Researcher: The target is a phosphoglycerate mutase family protein from Sclerotiniaceae: MALYERIKRHFASPAPGLETRVFVHLMRHGEAYHKLGHVHGQVNPQSYAIPDPFLTDEGNEQAKSAREYMAERCPVPHIVLTSPLARTVETALHVFPTTTSGSITSQPQIVAYDDLRECGPFLCNVRQGVSELADEYNNKGVDFSALSPVIPPMHSVIRAEQRAEMVSKELLRIAKMIRKGGGIWKGVYVKGPAGQSVGWPLRTYVMEDIHIVVISHGTFMKYLLPLSHTFQPFWRKFKAAEIRTYMIDADGHLHETPESKGTRSTTVSRKVSSIFTSASR

The starting minibinder is: MEKSPSAERQAAKIQRHFEKAFAESGGSGSAHEAIRAQLEELQKFFRSSGSPEFQRMAERLEKFEKRLFRR

This is the structural model for those sequences.
Amino acid sequence: MALYERIKRHFASPAPGLETRVFVHLMRHGEAYHKLGHVHGQVNPQSYAIPDPFLTDEGNEQAKSAREYMAERCPVPHIVLTSPLARTVETALHVFPTTTSGSITSQPQIVAYDDLRECGPFLCNVRQGVSELADEYNNKGVDFSALSPVIPPMHSVIRAEQRAEMVSKELLRIAKMIRKGGGIWKGVYVKGPAGQSVGWPLRTYVMEDIHIVVISHGTFMKYLLPLSHTFQPFWRKFKAAEIRTYMIDADGHLHETPESKGTRSTTVSRKVSSIFTSASR
Amino acid sequence: MEKSPSAERQAAKIQRHFEKAFAESGGSGSAHEAIRAQLEELQKFFRSSGSPEFQRMAERLEKFEKRLFRR
Repeated sequence: MALYERIKRHFASPAPGLETRVFVHLMRHGEAYHKLGHVHGQVNPQSYAIPDPFLTDEGNEQAKSAREYMAERCPVPHIVLTSPLARTVETALHVFPTTTSGSITSQPQIVAYDDLRECGPFLCNVRQGVSELADEYNNKGVDFSALSPVIPPMHSVIRAEQRAEMVSKELLRIAKMIRKGGGIWKGVYVKGPAGQSVGWPLRTYVMEDIHIVVISHGTFMKYLLPLSHTFQPFWRKFKAAEIRTYMIDADGHLHETPESKGTRSTTVSRKVSSIFTSASR
Repeated sequence: MEKSPSAERQAAKIQRHFEKAFAESGGSGSAHEAIRAQLEELQKFFRSSGSPEFQRMAERLEKFEKRLFRR
């Protein structure tokens, strides 16, 4: 084995057929006040008049449990993209909290992105202004500089399908920037792998699999999935603070990993776990 | 019965939203009427809920409405 091949692994793009994989971890926000009291998935549209609702106490706990899920699988993703709505920002901060003294994991880059906002012309889906968001979450590690200075209108002028297509293209652009060691995305410097060494093994290779976390909403995320228009027997909407992991292909389509499907296929296992808890005396 | 910190924070955010809308309306009578109608509809929703958190929010918003429109 020649020295050149070892150096190539260290400094080069992958050889043809050895491209790094790009993982997208989709996460729904925890329970928020606009959903409190909804029974059996029944929608109560009057609650949608609550402006940009926060997480409930239960929603906060759900987000902390999602932190444990991510700690086992991907404690420091390359980037976290969050909807700028309070419920998603707060979920992001529970899952990837500010780095504290003595922590062995560093907070990943967290960037707010307007196109991740929920569908529907309701006050609960209208974000705060950029200055208000910056004040509310000052020094928490969320970057709001990619947001439009104009709050997206309550009544969208583009369809959800089109917005989801835009998001998929931006995910591919972000992944490409990360592979290249960084780049400017919507005015934000997206760090490459070398810039995220804290809490990870020291990595000087661009050959690492790329991990992007996307924190968004139940309805909008359906449009990101290739089967949002197709009936499937076992598809269900995301539960509060649920995480599903996908690989994104070159066309921007998301394909759920076998491991993620296996976890969801054990929806029976969550019920079974509850049964076992009741039966274990 | 212990109060929810999240519910108190949410109630305060609702108040700030309506304070801002009221201030930005420029004193327009039709804008004030629309703001009051939205605030009262939200109170009605909260009062009809079985949630103690929402019923407490309704009480706060009723006092807030009285302050906002009677000054």

Where do they meet?

Modeller: The binder's first helix lies along target residues Ile50 to Phe54, near acidic Asp52, Glu90 and Glu136. Its second helix meets the target's Asn44 to Ile50 stretch, and its third covers target Tyr33 and Leu36. All structures and outcomes here are computed, not measured.

Researcher: What does F45M/F54Y/R60Q do?

Modeller: Predicted affinity is higher, and this becomes the parent sequence. In the third helix, Tyr54 still rests against target Tyr33 and Leu36, losing Ile50 but hydrogen bonding to the Tyr33 backbone. Binder Met45 keeps the old contacts and Gln60 makes no lasting ones. The new bond may help, though the changes come together.

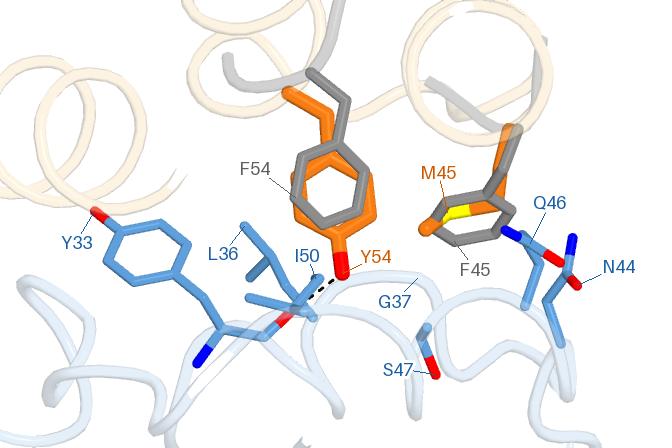
F54Y and F45M near target Tyr33, Leu36 and Gln46, with old side chains gray, new ones orange and target residues blue. In every panel, a dashed line is a polar contact in that particular model; the description keeps to bonds found in a majority of the models.

Researcher: And S51Q/E53R/Y54L?

Modeller: It lowers predicted affinity. Binder Arg53 pairs with target Asp57 and Glu58, but positions 53 and 54 both lose their hydrogen bonds to target Tyr33, and the loop's Gln51 only grazes target Leu36. The salt bridges apparently cannot compensate.

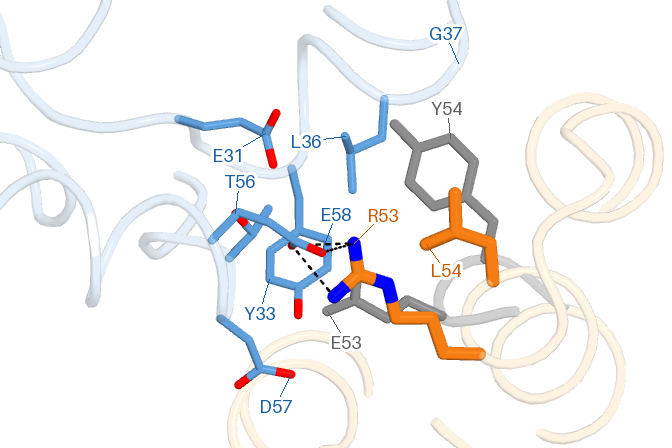
Y54L and E53R beside target Tyr33, Asp57 and Glu58.

Researcher: How about R9E/E41N/Y54G?

Modeller: Predicted affinity is far lower. Reversing the charge at binder position 9 removes salt bridges to target Glu90 and Glu136. Glycine strips away the ring covering target Tyr33 and Leu36 and may loosen the helix. Binder Asn41 adds only contact with target Gln46.

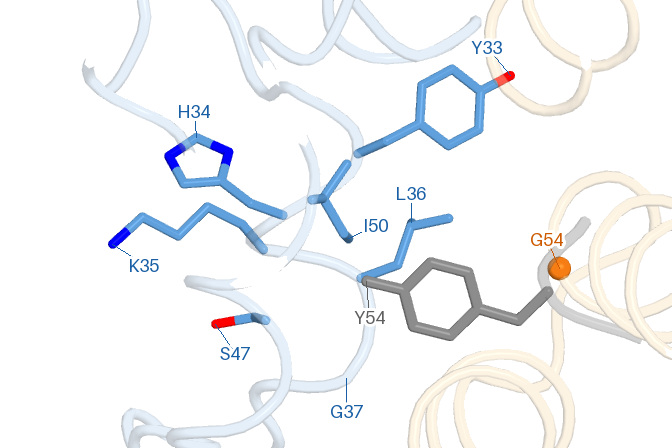
Y54G with target Tyr33 and Leu36.

Researcher: What happens with S4K/K13Y/E53H?

Modeller: This variant has lower predicted affinity. Binder Lys13 holds target Asp52 through a salt bridge and a backbone hydrogen bond, and tyrosine supplies neither. Binder His53 also gives up the hydrogen bond to target Tyr33. Either loss could matter.

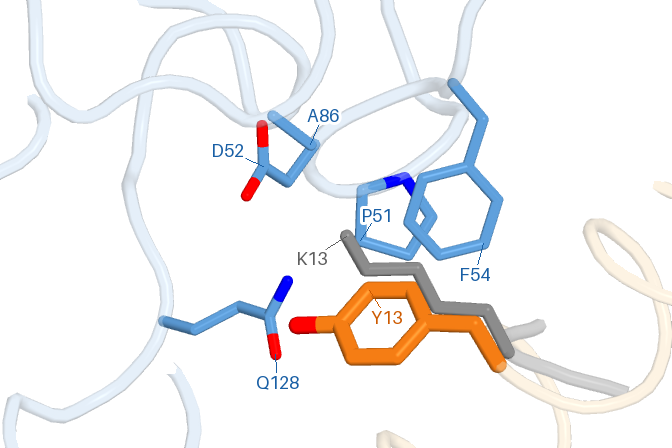
K13Y among target Asp52, Phe54 and Gln128.

Researcher: And A7V/Q10W/K13H?

Modeller: Predicted affinity is much lower, and the binder cannot be placed reliably. In the parent sequence, Gln10 fits among target Tyr33, Ile50, Pro53 and Phe54, bonding to the Phe54 backbone. Tryptophan may be too bulky there, but the new contacts are unknown.

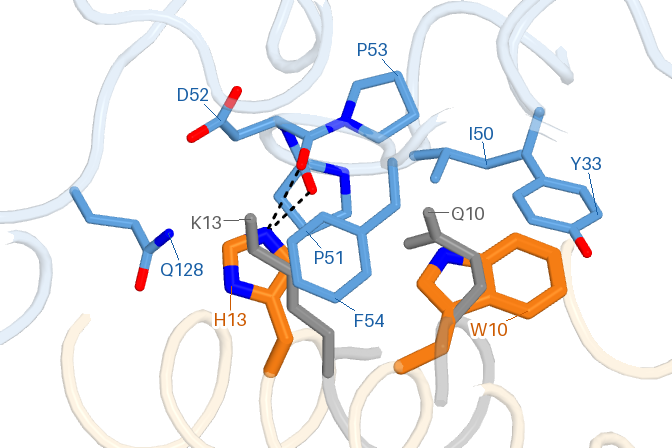
K13H and Q10W with target Tyr33, Asp52 and Phe54.

Researcher: What about Q10S/I14V/L42F?

Modeller: The result is far lower predicted affinity. Binder Ser10 keeps the backbone bond but loses packing against target Ile50, Pro53 and Phe54, while Val14 no longer reaches target Pro51. Shorter side chains probably leave this surface underfilled, despite broader contact from binder Phe42.

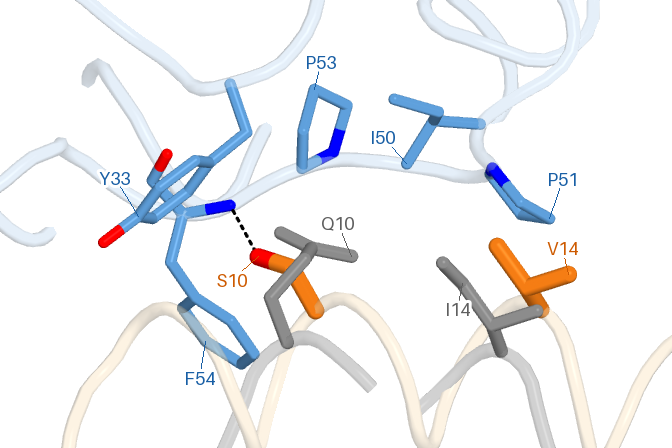
Q10S and I14V near target Ile50, Pro51 and Phe54.

Researcher: How does R9L/F46H/E53W fare?

Modeller: Predicted affinity is much lower, with no dependable docked arrangement. The changes remove the charge facing target Glu90 and Glu136, a nonpolar ring against target Ile50, and the glutamate bonded to target Tyr33. Their effects cannot be separated.

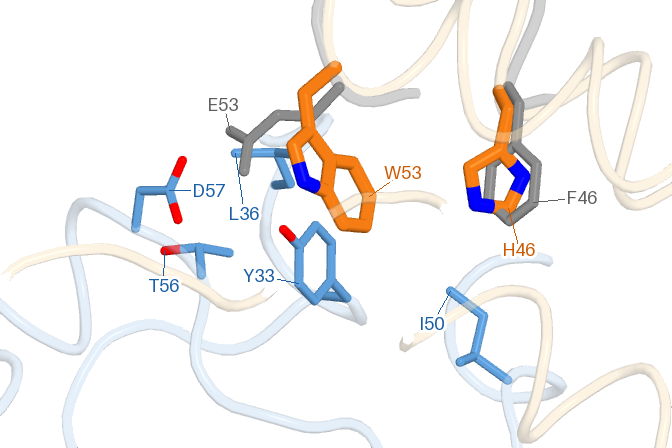
E53W and F46H laid onto the parent sequence's pose, near target Tyr33, Ile50 and Asp57.

Researcher: And Q38F/E41I/F46L?

Modeller: These second-helix changes lower predicted affinity. Phe38 and Ile41 settle against target Ala49 and Gln46, but Leu46 scarcely reaches target Ile50. The old phenylalanine's contact may be worth more than those additions.

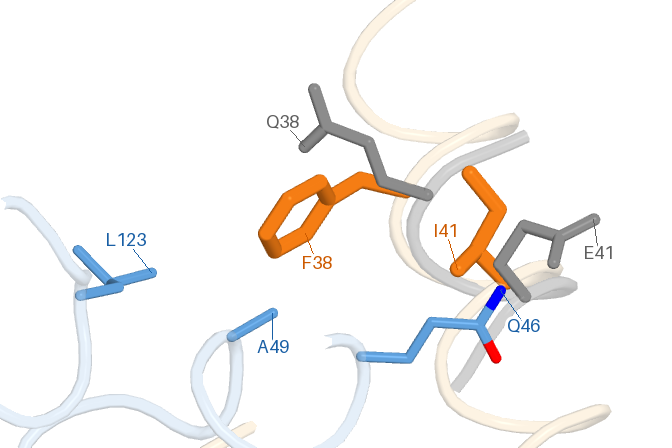
Q38F and E41I beside target Gln46 and Ala49.

Researcher: What does K13Y/I14M/E53L give?

Modeller: Lower predicted affinity. Binder Met14 preserves contact with target Ile50 and Pro51, but Tyr13 again forfeits the bonds to target Asp52, and Leu53 loses target Tyr33. Both Tyr13 variants also alter position 53, so the cause remains ambiguous.

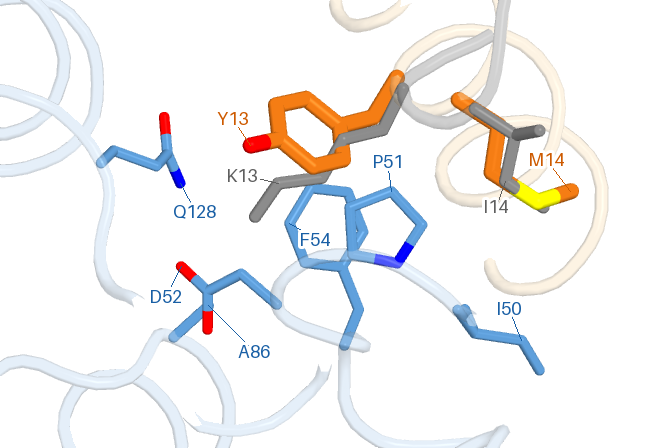
K13Y and I14M with target Ile50, Pro51 and Asp52.

Researcher: How about A7M/K13R/L42I?

Modeller: Predicted affinity comes out lower. Binder Arg13 retains target Asp52 and adds a salt bridge to Glu136. However, Met7 stops packing against target Tyr33, Ile42 shifts from target Ala49 to Ile50, and binder Met45 loses target Asn44 and Gln46. Those disturbances may outweigh the extra bridge.

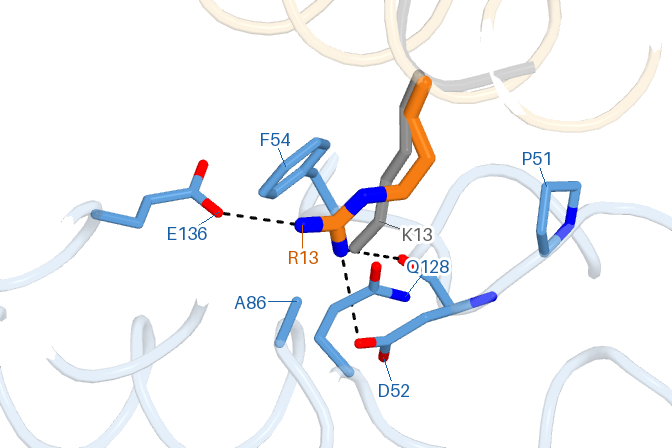
K13R near target Asp52, Gln128 and Glu136.

Researcher: And R9L/S49A/E53Q?

Modeller: Here predicted affinity is lower. Binder Leu9 still touches target Phe54 but cannot pair with Glu90 or Glu136. Since binder Gln53 keeps the bond to target Tyr33 and position 49 is peripheral, the missing positive charge is the likeliest explanation.

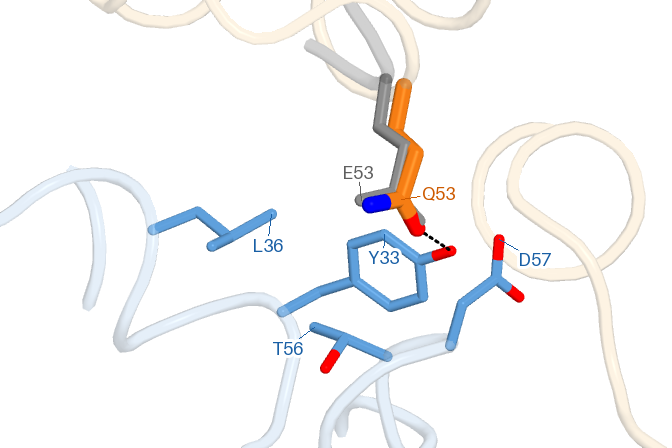
E53Q beside target Tyr33 and Asp57.

Researcher: What happens with R9F/Q10F/M45Y?

Modeller: Predicted affinity is far lower, and the binder's placement is too uncertain for reading contacts. Phenylalanine can reproduce neither binder Arg9's salt bridges nor Gln10's side-chain hydrogen bonding, and the added rings may crowd the interface.

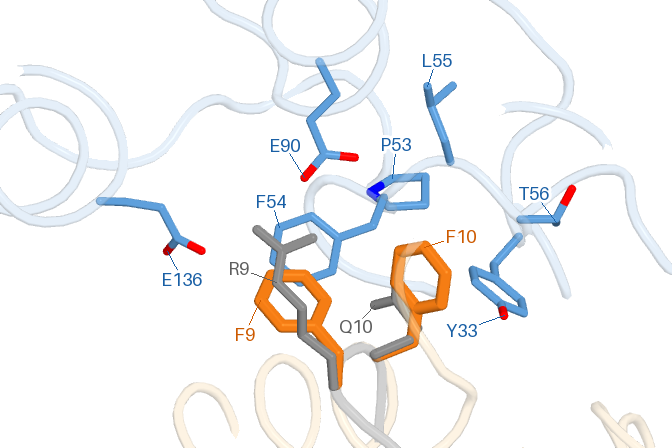
Q10F and R9F laid onto the parent sequence's pose, near target Phe54, Glu90 and Glu136.

Researcher: And R9K/K13R/M57I?

Modeller: This variant has higher predicted affinity and becomes the parent sequence. Binder Lys9 keeps target Glu90 and releases Glu136, while Arg13 bridges both target Asp52 and Glu136 and touches Pro51. Binder Ile57 stays against target Tyr33. Sharing the acids this way plausibly helps, though K13R also appears in a variant with lower predicted affinity and cannot take sole credit.

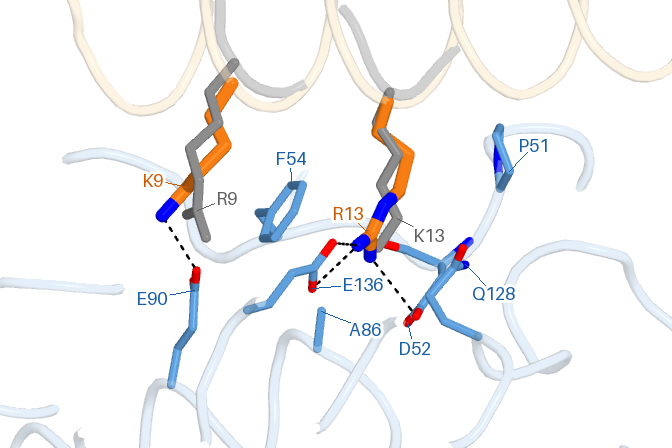
K13R and R9K with target Asp52, Glu90 and Glu136.

Researcher: What about S6A/H17Y/F46M?

Modeller: Predicted affinity is about the same, so the parent sequence stays. Binder Ala6 loses hydrogen bonds to target Asp57 and Asn60, while Tyr17 and Met46 keep their predecessors' partners. Those bonds may be dispensable, or offset by binder Ile14 and Tyr54 gaining contact with target Ile50.

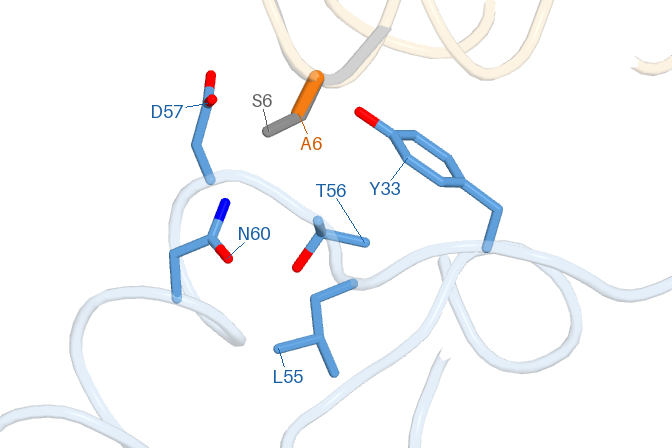
S6A near target Tyr33, Asp57 and Asn60.

Researcher: How does E33A/M45L/Y54F fare?

Modeller: It leaves predicted affinity essentially unchanged and is not kept. Binder Phe54 loses the parent sequence's bonds to the backbones of target Tyr33 and Gly37, yet still covers Tyr33 and Leu36. Binder Leu45 also reaches target Leu36, and Ala33 makes no lasting contact. The ring may therefore matter more than its hydroxyl.

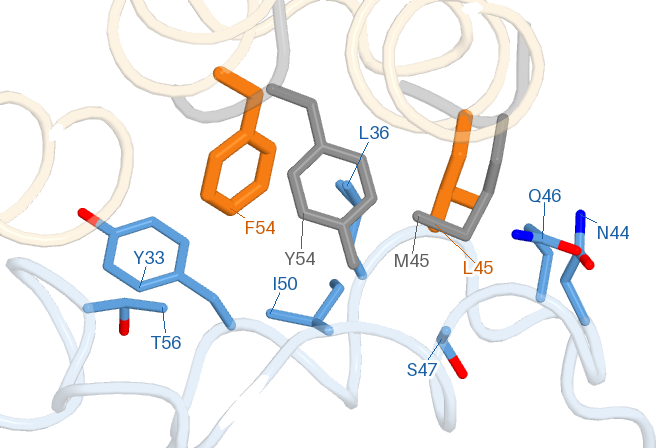
Y54F and M45L beside target Tyr33, Leu36 and Ser47.

Researcher: And R16K/H17Y/E41K?

Modeller: Predicted affinity holds roughly level, and the parent sequence stands. Binder Tyr17 lies against target Pro51 and Leu123 as histidine does, suggesting either ring fits. Binder Lys16 has no stable partner, and Lys41 meets target Gln46 without evident benefit.

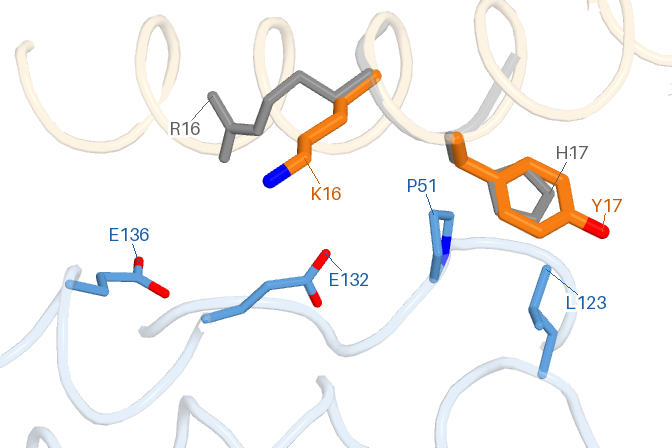
H17Y and R16K with target Pro51, Leu123 and Glu132.

Researcher: What does S6V/I14F/L42E do?

Modeller: Predicted affinity is much lower, and no trustworthy binding geometry emerges. Phenylalanine might crowd target Pro51, glutamate puts charge where leucine meets target Ala49, and valine lacks serine's hydroxyl. These remain guesses.

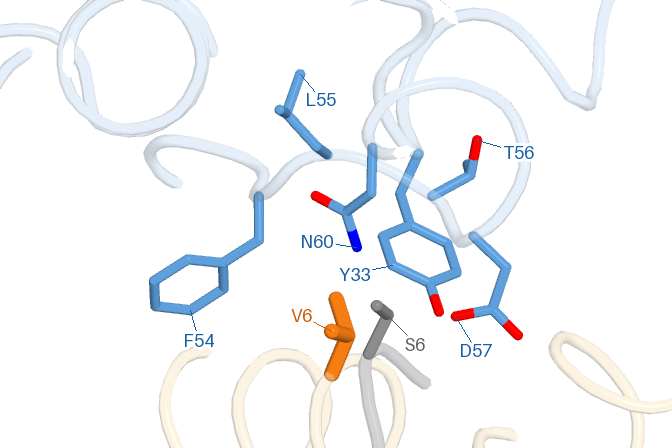
S6V near target Tyr33, Asp57 and Asn60.

Researcher: Which design comes out best overall?

Modeller: The one carrying F45M/F54Y/R60Q and R9K/K13R/M57I, with a confidently modelled interface and higher predicted affinity than the start: MEKSPSAEKQAARIQRHFEKAFAESGGSGSAHEAIRAQLEELQKMFRSSGSPEYQRIAEQLEKFEKRLFRR

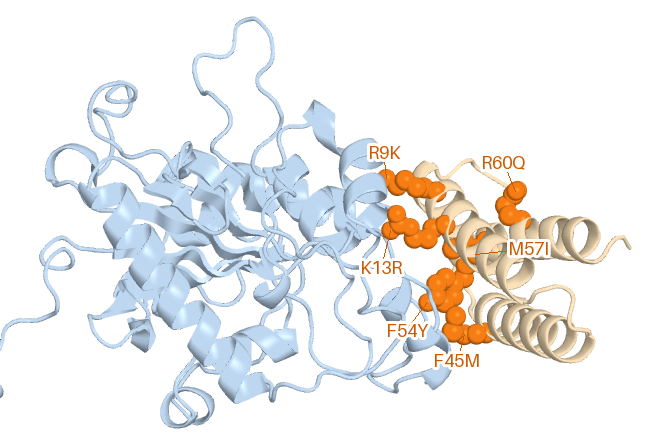
The final complex, with the target pale blue, the binder pale orange and side chains that differ from the start as orange spheres.

Researcher: What does this target want from a binder?

Modeller: The predictions favor positive side chains at binder positions 9 and 13, facing target Glu90, Asp52 and Glu136. Between them, they favor Gln10, which both fills space and bonds to the target Phe54 backbone. Around target Tyr33 and Leu36, they favor a small binder residue at 7, a hydrogen-bonding one at 53, an aromatic ring at 54 and a nonpolar one at 57. Nonpolar side chains at 14, 42, 45 and 46 cover the target's Asn44 to Pro51 stretch.

Because changes always come in groups, these preferences are inferences. They argue against removing the positive charges, making position 10 aromatic or short, and losing the ring at 54.